# Mutating a minibinder against a Microbacterium septum formation-related domain

An acidic protein surface with exposed aromatic rings poses a double problem: a binder must cover the rings without stripping water from carboxylates that it cannot pair. The target here, a septum formation-related domain-containing protein from Microbacterium, offered such a site, spread across strands, helices and loops. All structures and binding outcomes below came from prediction, and none was measured.

Target sequence: MILRTRTARTLLMGGALLAATSLAGCGQISSLLGGSQRDSETNEVTEAGTDSVFDIQVGDCMAEPTEDTVTDVEVVPCSEEHDYEFYYEYELDLGDDYATANAQIDDDASQKCYDAFTDFVGIPVEESASLTFSYYVPSLQSWGDGDRQIQCMVLEVDENNDIVPVTGTLKGSKR

Starting binder, 63 residues: MRVPRDEDVYVVLKDPDGELVTVRFSPEQLERGRAVTFRPNYRYLVSYDKKSKRFHIRPIPPR

A model of the two together, with the target as the first chain:
């Protein structure tokens, strides 16, 4: 009796479609884990997701976080509406004592983010009609874990200093 | 408010605990903004917007 032949035939064919695993560069696996998706050649975000703030990269676009301490961020393709675009990052060189370094961060980051803004946007911030910059800094806790990074972001604001969502990159925009 | 081009400006701000803090802005800082740390946990970017003639204050959060 050939009862098993038909059942086995159907079930085994389903297994061959696991070649859809095109295991090389399977970006959909990252989406299933909640992270953003990226183009393998350009590294640009192609699908929105929640990423660690420590994993964002220059050129990434994101929504404004709502927490007092930033840990996770919603990263989106820059072609979609976003609040921030990261344009520069660097490591502080202010020694290992948090209190001493923290007292110097604002002078250091303000200067470096200001200079990098001009390189990224194409005009200085004071010549922009509506663009400004801000930055993320280490907390005491992340400093204790070895964090020394400053992340600079550009945003658009209105006359009340409220964020105006942006679509498209601000790189080279001269706005 | 009118801001002198080549003189420092002193702005009185109220921190989240209600304490007054005086911040000095040079002419360059008025053009570019400056960050102000009132206390270890209160970091803000403060800038002057020439069009609205108002100071803008934005929290700078840690990560």
């Amino acid at each position: 009796m050939i009862l098993r032949t038909r059942t086995a035939r159907t079930l085994l064919m389903g297994g061959a479609l696991l070649a859809a695993t095109s295991l090389a560069g399977c970006g959909q696996i990252s989406s299933l884990l909640g992270g953003s998706q990226r183009d393998s050649e350009t590294n640009e975000v192609t699908e929105a997701g929640t990423d660690s703030v420590f994993d964002i990269q220059v050129g990434d676009c994101m929504a404004e976080p709502t927490e007092d301490t930033v840990t996770d961020v919603e990263v989106v393709p820059c072609s979609e509406e976003h609040d921030y675009e990261f344009y520069y990052e660097y490591e502080l060189d202010l020694g290992d004592d948090y209190a001493t370094a923290n007292a110097q961060i604002d002078d250091d980051a303000s200067q470096k983010c200001y200079d990098a803004f001009t390189d990224f946007v194409g005009i200085p911030v004071e010549e922009s009609a509506s663009l400004t910059f801000s930055y993320y800094v280490p907390s005491l806790q992340s400093w204790g874990d070895g964090d020394r990074q400053i992340q600079c972001m550009v945003l658009e604001v209105d006359e009340n200093n409220d964020i105006v969502p942006v679509t498209g990159t601000l790189k080279g925009s001269k706005r | 408010m009118r801001v002198p081009r080549d003189e420092d400006v002193y702005v009185v701000l109220k921190d989240p605990d209600g304490e007054l803090v005086t911040v000095r802005f040079s002419p360059e800082q008025l053009e570019r903004g400056r960050a102000v740390t009132f206390r270890p946990n209160y970091r803000y970017l403060v800038s002057y917007d020439k069009k609205s003639k108002r100071f803008h204050i934005r929290p700078i959060p840690p990560r």

Each trial mutated the binder's parent sequence, meaning the best design so far, and was compared with it.

## Trial 1. Ile60 to Leu and Arg63 to Trp

In the binder's tail, Ile60 lay against target Tyr135. Arg63 sat among target Val53, Phe54 and Tyr136, formed a salt bridge with Asp147 and hydrogen-bonded to Gln151 and nearby backbone. With both mutations, predicted affinity was lost, and no reliable pose emerged. Tryptophan cannot replace a salt bridge, a plausible cause, although Leu60 may have contributed.

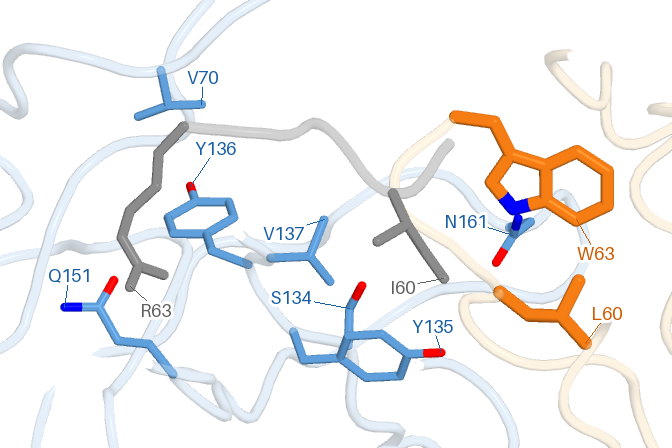
Ile60 to Leu and Arg63 to Trp laid onto the parent pose near target Tyr135, Tyr136 and Gln151, with old side chains gray, new ones orange and target residues blue. These views use one predicted model apiece and draw its polar contacts as dashes; the text follows the consensus of the predictions, so the two can differ.

## Trial 2. Ala35 to Ile

Ala35, on the binder's third strand, rested against Asp106 in a target helix. Isoleucine made predicted binding weaker, leaving the binder's placement uncertain. A larger nonpolar group probably fitted poorly beside the carboxylate.

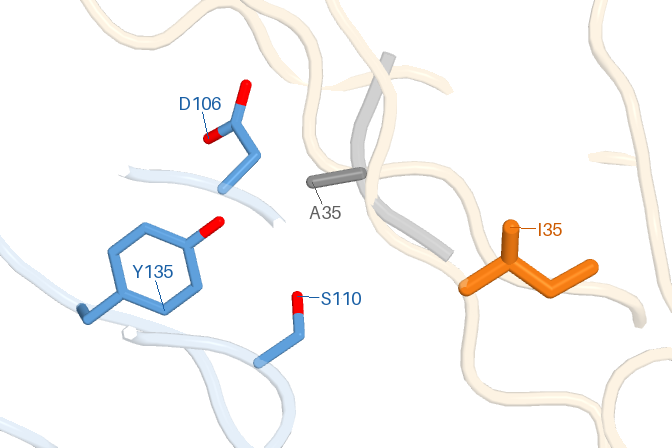
Ala35 to Ile laid onto the parent pose, with target Asp106, Ser110 and Tyr135.

## Trial 3. Glu31 to Asp and Leu45 to Val

Glu31, in the binder's helix, lay against target Glu126, while Leu45, on the fourth strand, grazed target Thr132 and Phe133. In this model, the pair appeared to leave the binder worse at binding, with no dependable pose. Both side chains became shorter, and either might have lost useful reach.

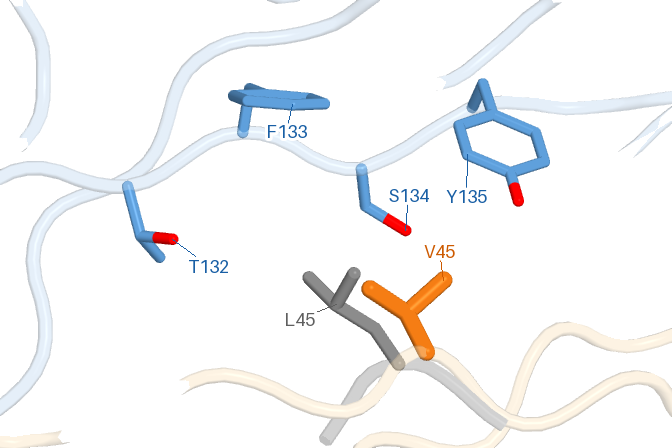
Leu45 to Val beside target Thr132, Phe133, Ser134 and Tyr135.

## Trial 4. Arg32 to Ala and Arg63 to Ile

Arg32 extended from the binder's helix to hydrogen-bond with target Gln111 and lean on Tyr114, while Arg63 paired with target Asp147. The variant looked like a worse binder than the parent sequence in the prediction and could not be placed confidently. Removing two positive charges facing an acidic target was the likely cost.

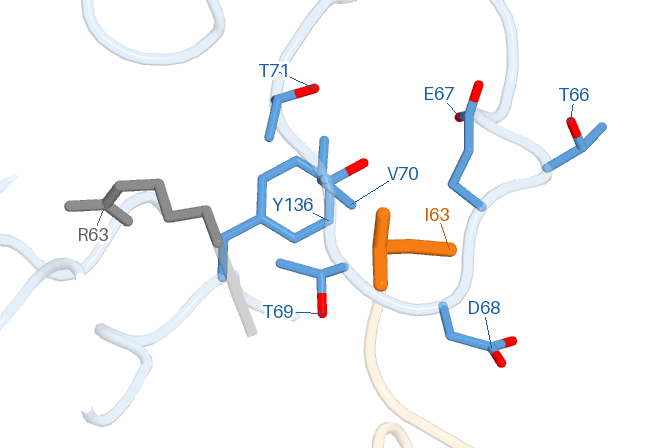
Arg63 to Ile laid onto the parent pose, with target Asp68, Thr69, Val70 and Tyr136.

## Trial 5. Arg32 to Ile and Arg63 to His

The same arginines, at target Gln111 and Asp147 respectively, received different replacements. The model indicated impaired binding and gave no trustworthy pose. Isoleucine's side chain cannot hydrogen-bond, and histidine is shorter than arginine and mostly neutral, so either site could have suffered.

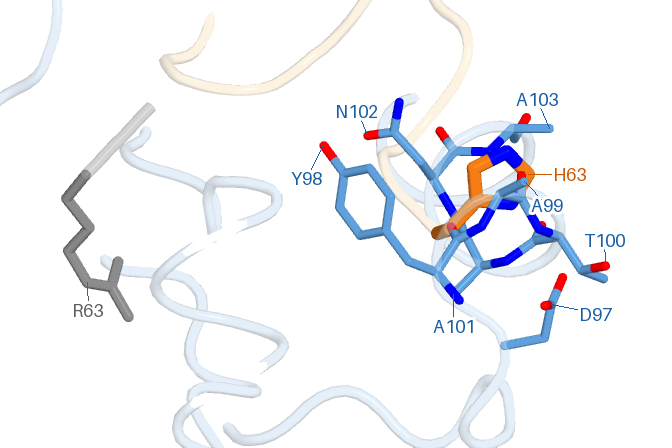
Arg63 to His laid onto the parent pose, with target residues Asp97 through Ala103.

## Trial 6. Arg43 to Tyr and Arg58 to Phe

Arg43, on the fourth strand, formed a salt bridge with target Asp106 and hydrogen-bonded to Asn102. Arg58, on the fifth, touched target Leu155 and hydrogen-bonded to Asn161. Carrying both aromatics, the binder was predicted to bind worse than the parent sequence, and its pose was unresolved. The rings presumably could not reproduce the arginines' polar contacts.

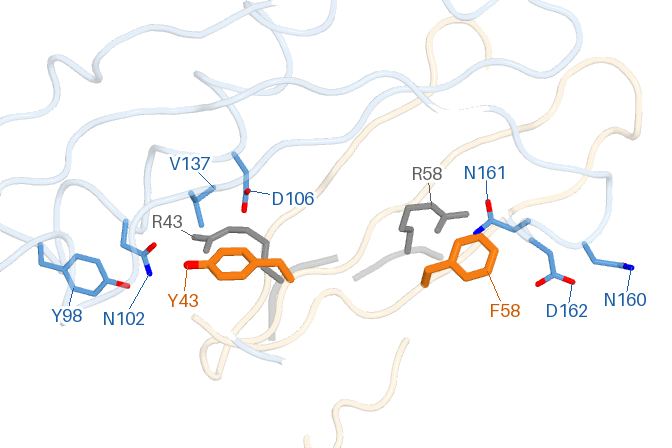
Arg43 to Tyr and Arg58 to Phe laid onto the parent pose, with target Asn102, Asp106, Val137 and Asn161.

## Trial 7. Pro61 to Met and Arg63 to Tyr

Pro61 nestled against target Val70 and Tyr136, near Arg63 and its partner, target Asp147. Predicted affinity fell as a result of these mutations, and no convincing complex formed. Methionine may have loosened the tail, while tyrosine became another largely uncharged substitute for Arg63 in an unfavorable pair.

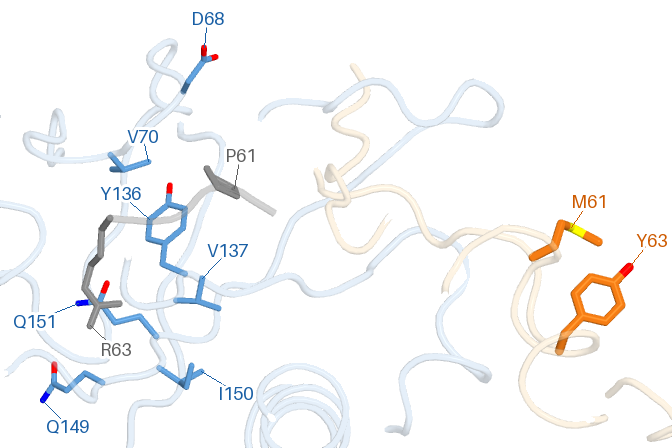
Pro61 to Met and Arg63 to Tyr laid onto the parent pose, with target Val70, Tyr136, Gln149 and Gln151.

## Trial 8. Arg32 to Ala and Arg58 to Tyr

Arg32 had hydrogen-bonded to target Gln111, and Arg58 to target Asn161. Replacing both made computed binding weaker, without a credible pose. Lost charge and hydrogen bonds again offered an explanation, but neither position could be blamed individually.

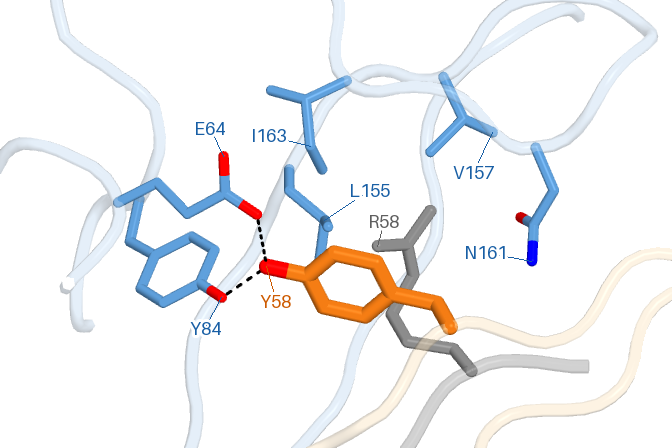
Arg58 to Tyr with target Glu64, Tyr84, Leu155 and Asn161.

## Trial 9. Leu45 to Val

Leu45, which only brushed target Thr132 and Phe133, was now mutated alone. In this model, valine appeared to leave the binder worse at binding, with its position undetermined. This mutation could therefore have sufficed for the result of trial 3. So light a contact explained little, though leucine's length may have helped seat the strand.

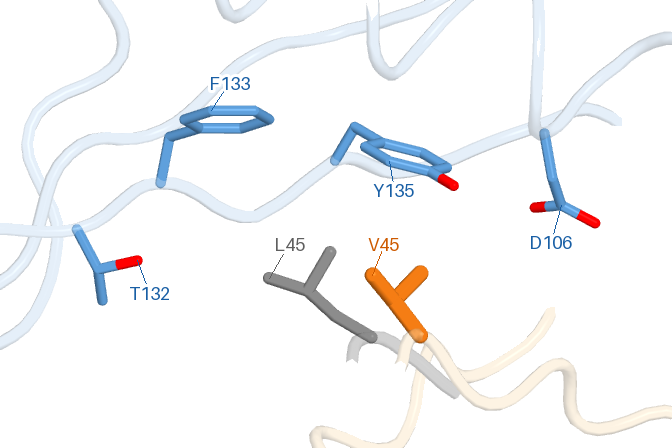
Leu45 to Val with target Asp106, Thr132, Phe133 and Tyr135.

## Trial 10. Asp49 to Asn and Lys51 to Leu

Asp49, on the fourth strand, had no lasting target contact, and Lys51, in the following loop, skimmed target Ala129. The modelled variant looked like a better binder than the parent sequence and replaced it.

Asn49 hydrogen-bonded to the backbone of target Ser128, and Leu51 covered Glu127, Ser128 and Ala129. An amide can donate to a backbone carbonyl where a carboxylate cannot, and leucine supplied nonpolar surface, so both were plausible contributors. Elsewhere, binder Leu45 settled onto target Phe133 and binder His56 onto Val157, while hydrogen bonds to target Glu159 and Asn160 disappeared.

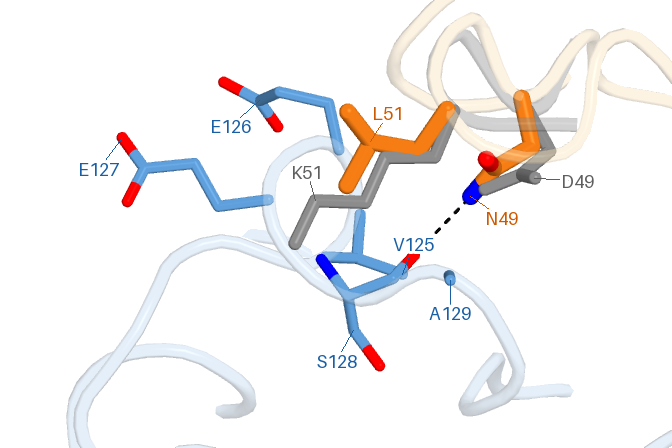
Asp49 to Asn and Lys51 to Leu, with the old binder laid onto the new pose beside target Val125 through Ala129.

## Trial 11. Glu31 to His and Phe55 to Tyr

In the new parent sequence, Glu31 sat near the like charge of target Glu126, and Phe55, on the fifth strand, bonded through its backbone to target Asn161. The model predicted impaired binding for the double mutant.

His31 touched and hydrogen-bonded to target Glu126, Tyr55 kept the backbone bond, and Asn49 gained one to target Val125. These apparently favorable contacts did not explain the decline.

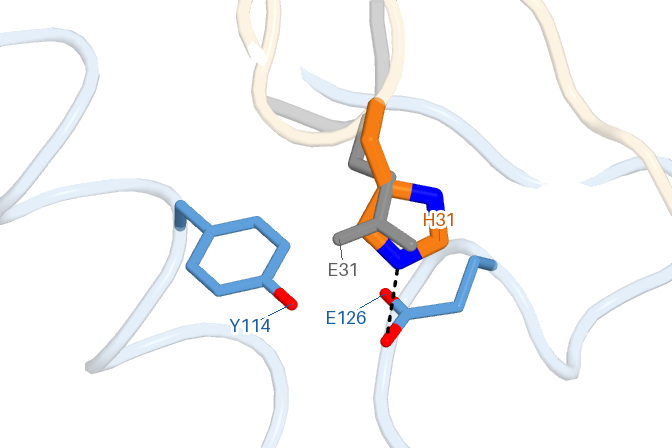
Glu31 to His with target Tyr114 and Glu126.

## Trial 12. Arg32 to Lys and Asn49 to Phe

Arg32 hydrogen-bonded to target Gln111 and lay against both it and Tyr114, while Asn49 bonded to the target's Ser128 backbone. Carrying these mutations, the binder was expected to bind worse than the parent sequence.

Lys32 kept the hydrogen bond but lost the packing. Phe49 spread over target Ala129 through Thr132 without asparagine's bond. Binder Leu51 also left target Ser128, and Arg63 lost backbone bonds to target Ser139 and Ser142. Retained charge and added bulk apparently did not compensate.

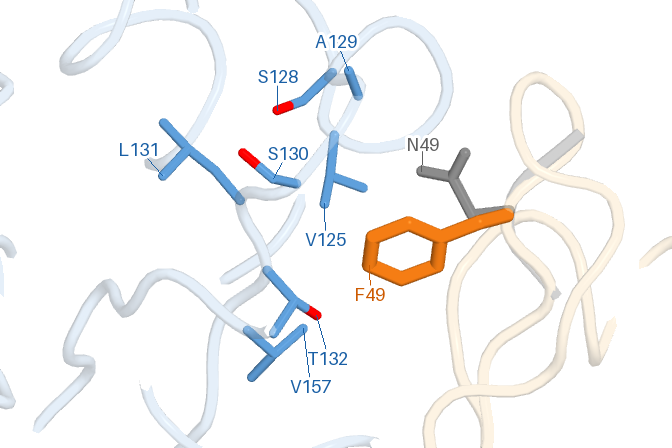
Asn49 to Phe with target Ser128, Ala129, Ser130, Leu131 and Thr132.

## Trial 13. Ala35 to Pro and Ser47 to Ala

Ala35 abutted target Asp106, whereas Ser47, on the fourth strand, made no persistent contact. Together the mutations cost predicted affinity.

Pro35 reached target Ser110 as well as Asp106, and Ala47 still had no steady partner. Proline may have strained the strand or, like isoleucine, crowded the site, but Ala47 could not be cleared.

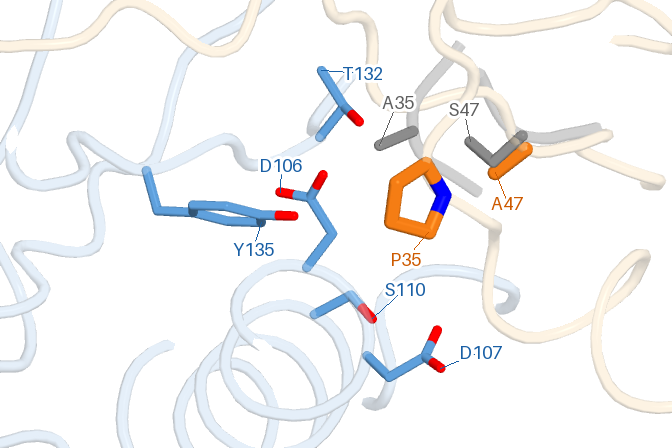
Ala35 to Pro and Ser47 to Ala with target Asp106, Asp107, Ser110 and Thr132.

## Trial 14. Glu31 to Lys

Glu31 still faced the negative charge of target Glu126. Reversing its charge made predicted binding about the same, and the parent sequence was retained.

Lys31 only glanced off target Tyr114, Val125 and Glu126, with no salt bridge. Water may have screened the original repulsion, leaving little to gain.

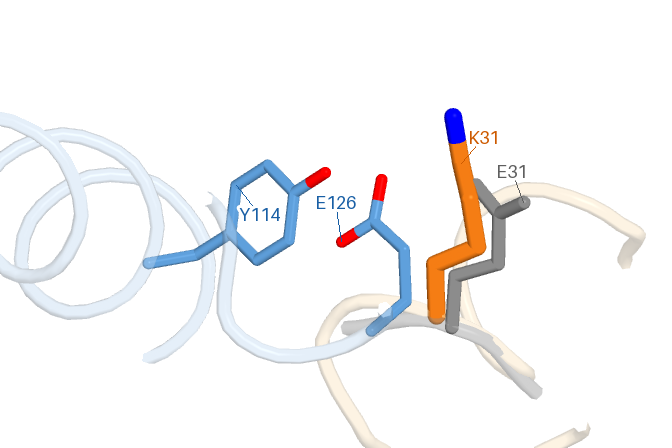
Glu31 to Lys with target Tyr114 and Glu126.

## Trial 15. Pro62 to Ala

Pro62, in the tail, touched target Thr69 and Ser139 and shared a backbone hydrogen bond with Val70. In this model, alanine appeared to leave the binder better at binding, and it was carried forward.

Ala62 kept only the contact with target Ser139, but its neighbors shifted. Pro61 exchanged target Val70 for Met153, Ile57 met target Asn161, and Arg63 traded bonds to the target's Tyr136 and Gln149 backbone for one to the Gln149 side chain. Removing the ring probably let the tail settle more comfortably.

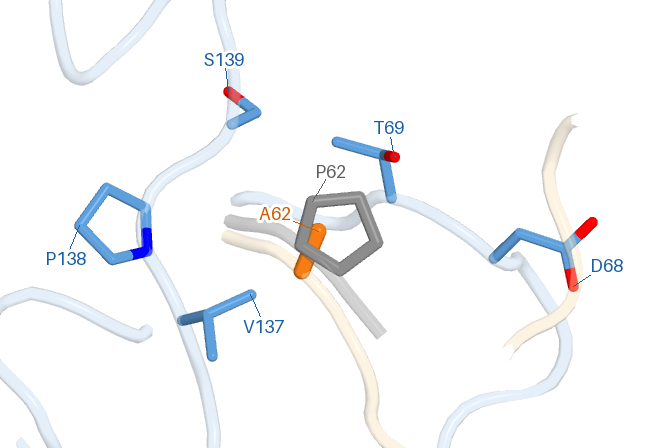
Pro62 to Ala with target Asp68, Thr69, Val137, Pro138 and Ser139.

## Trial 16. Ser52 to Lys

Ser52, in the loop beside Leu51, made marginal contact with target Ala129. The lysine variant was predicted to be a worse binder than the parent sequence.

Lys52 pressed against target Ala129, while binder Tyr42 lost its packing on target Asp68. The longer side chain, meeting no acid, may have nudged the binder out of position.

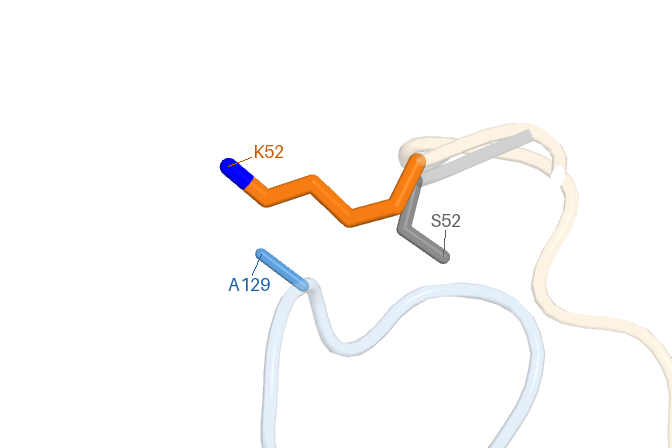
Ser52 to Lys with target Ala129.

## Trial 17. Glu31 to Lys and Phe38 to Tyr

Glu31 remained close to target Glu126, and Phe38, on the third strand, had no regular target contact. The model indicated improved binding, and both mutations were kept.

Lys31 packed on target Glu126, and Arg32 gained a hydrogen bond to target Ser110. Tyr38 still had no steady partner, so any effect was probably indirect. Lys31 alone had made little difference, but that was before Ala62 was introduced, so the gain could not be assigned to either mutation.

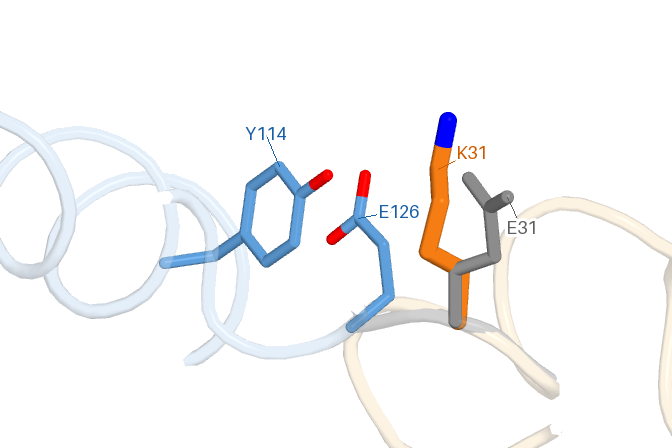
Glu31 to Lys with target Tyr114 and Glu126.

## The resulting design

The best design overall carried Glu31 to Lys, Phe38 to Tyr, Asp49 to Asn, Lys51 to Leu and Pro62 to Ala. It was predicted to bind far better than the starting binder, with a confidently modelled interface.

Final sequence: MRVPRDEDVYVVLKDPDGELVTVRFSPEQLKRGRAVTYRPNYRYLVSYNKLSKRFHIRPIPAR

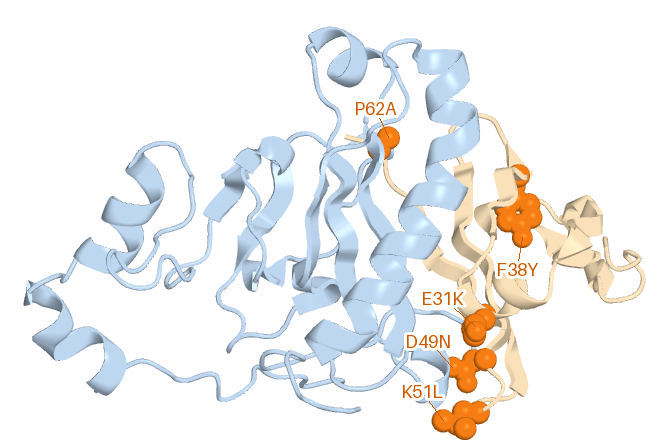
The final complex, with the target pale blue, the binder pale orange and side chains that differ from the start as orange spheres.

## What this target wants from a binder

The predictions favored arginine at binder positions 32, 43, 58 and 63. In the final model, Arg63 combined aromatic packing with a salt bridge to target Asp147, and Arg43 paired with target Asp106. Arg32 engaged target Ser110, Gln111 and Tyr114, and Arg58 had moved to target Thr132 and Phe133. Every replacement lowered predicted binding, though each came with a second mutation.

Along the target's central strand, the models favored nonpolar cover: Leu45 and Ile60 on target Tyr135, Leu45 also on Phe133, and Pro61 on Tyr136 and Met153. Binder backbone bonds to target Ser134, Val137 and Asn161 accompanied this packing. At the target loop around Ser128, the preferred pair was a neutral hydrogen-bond donor at binder position 49 and leucine at 51. Alanine suited positions 35 and 62, while Lys31 and Tyr38 were favored only as a pair.

The clearest changes to avoid, each predicted to weaken binding on its own, were enlarging Ala35 to isoleucine, shortening Leu45 to valine and replacing Ser52 with lysine. Even on this acidic target, the predictions did not reward added positive charge everywhere.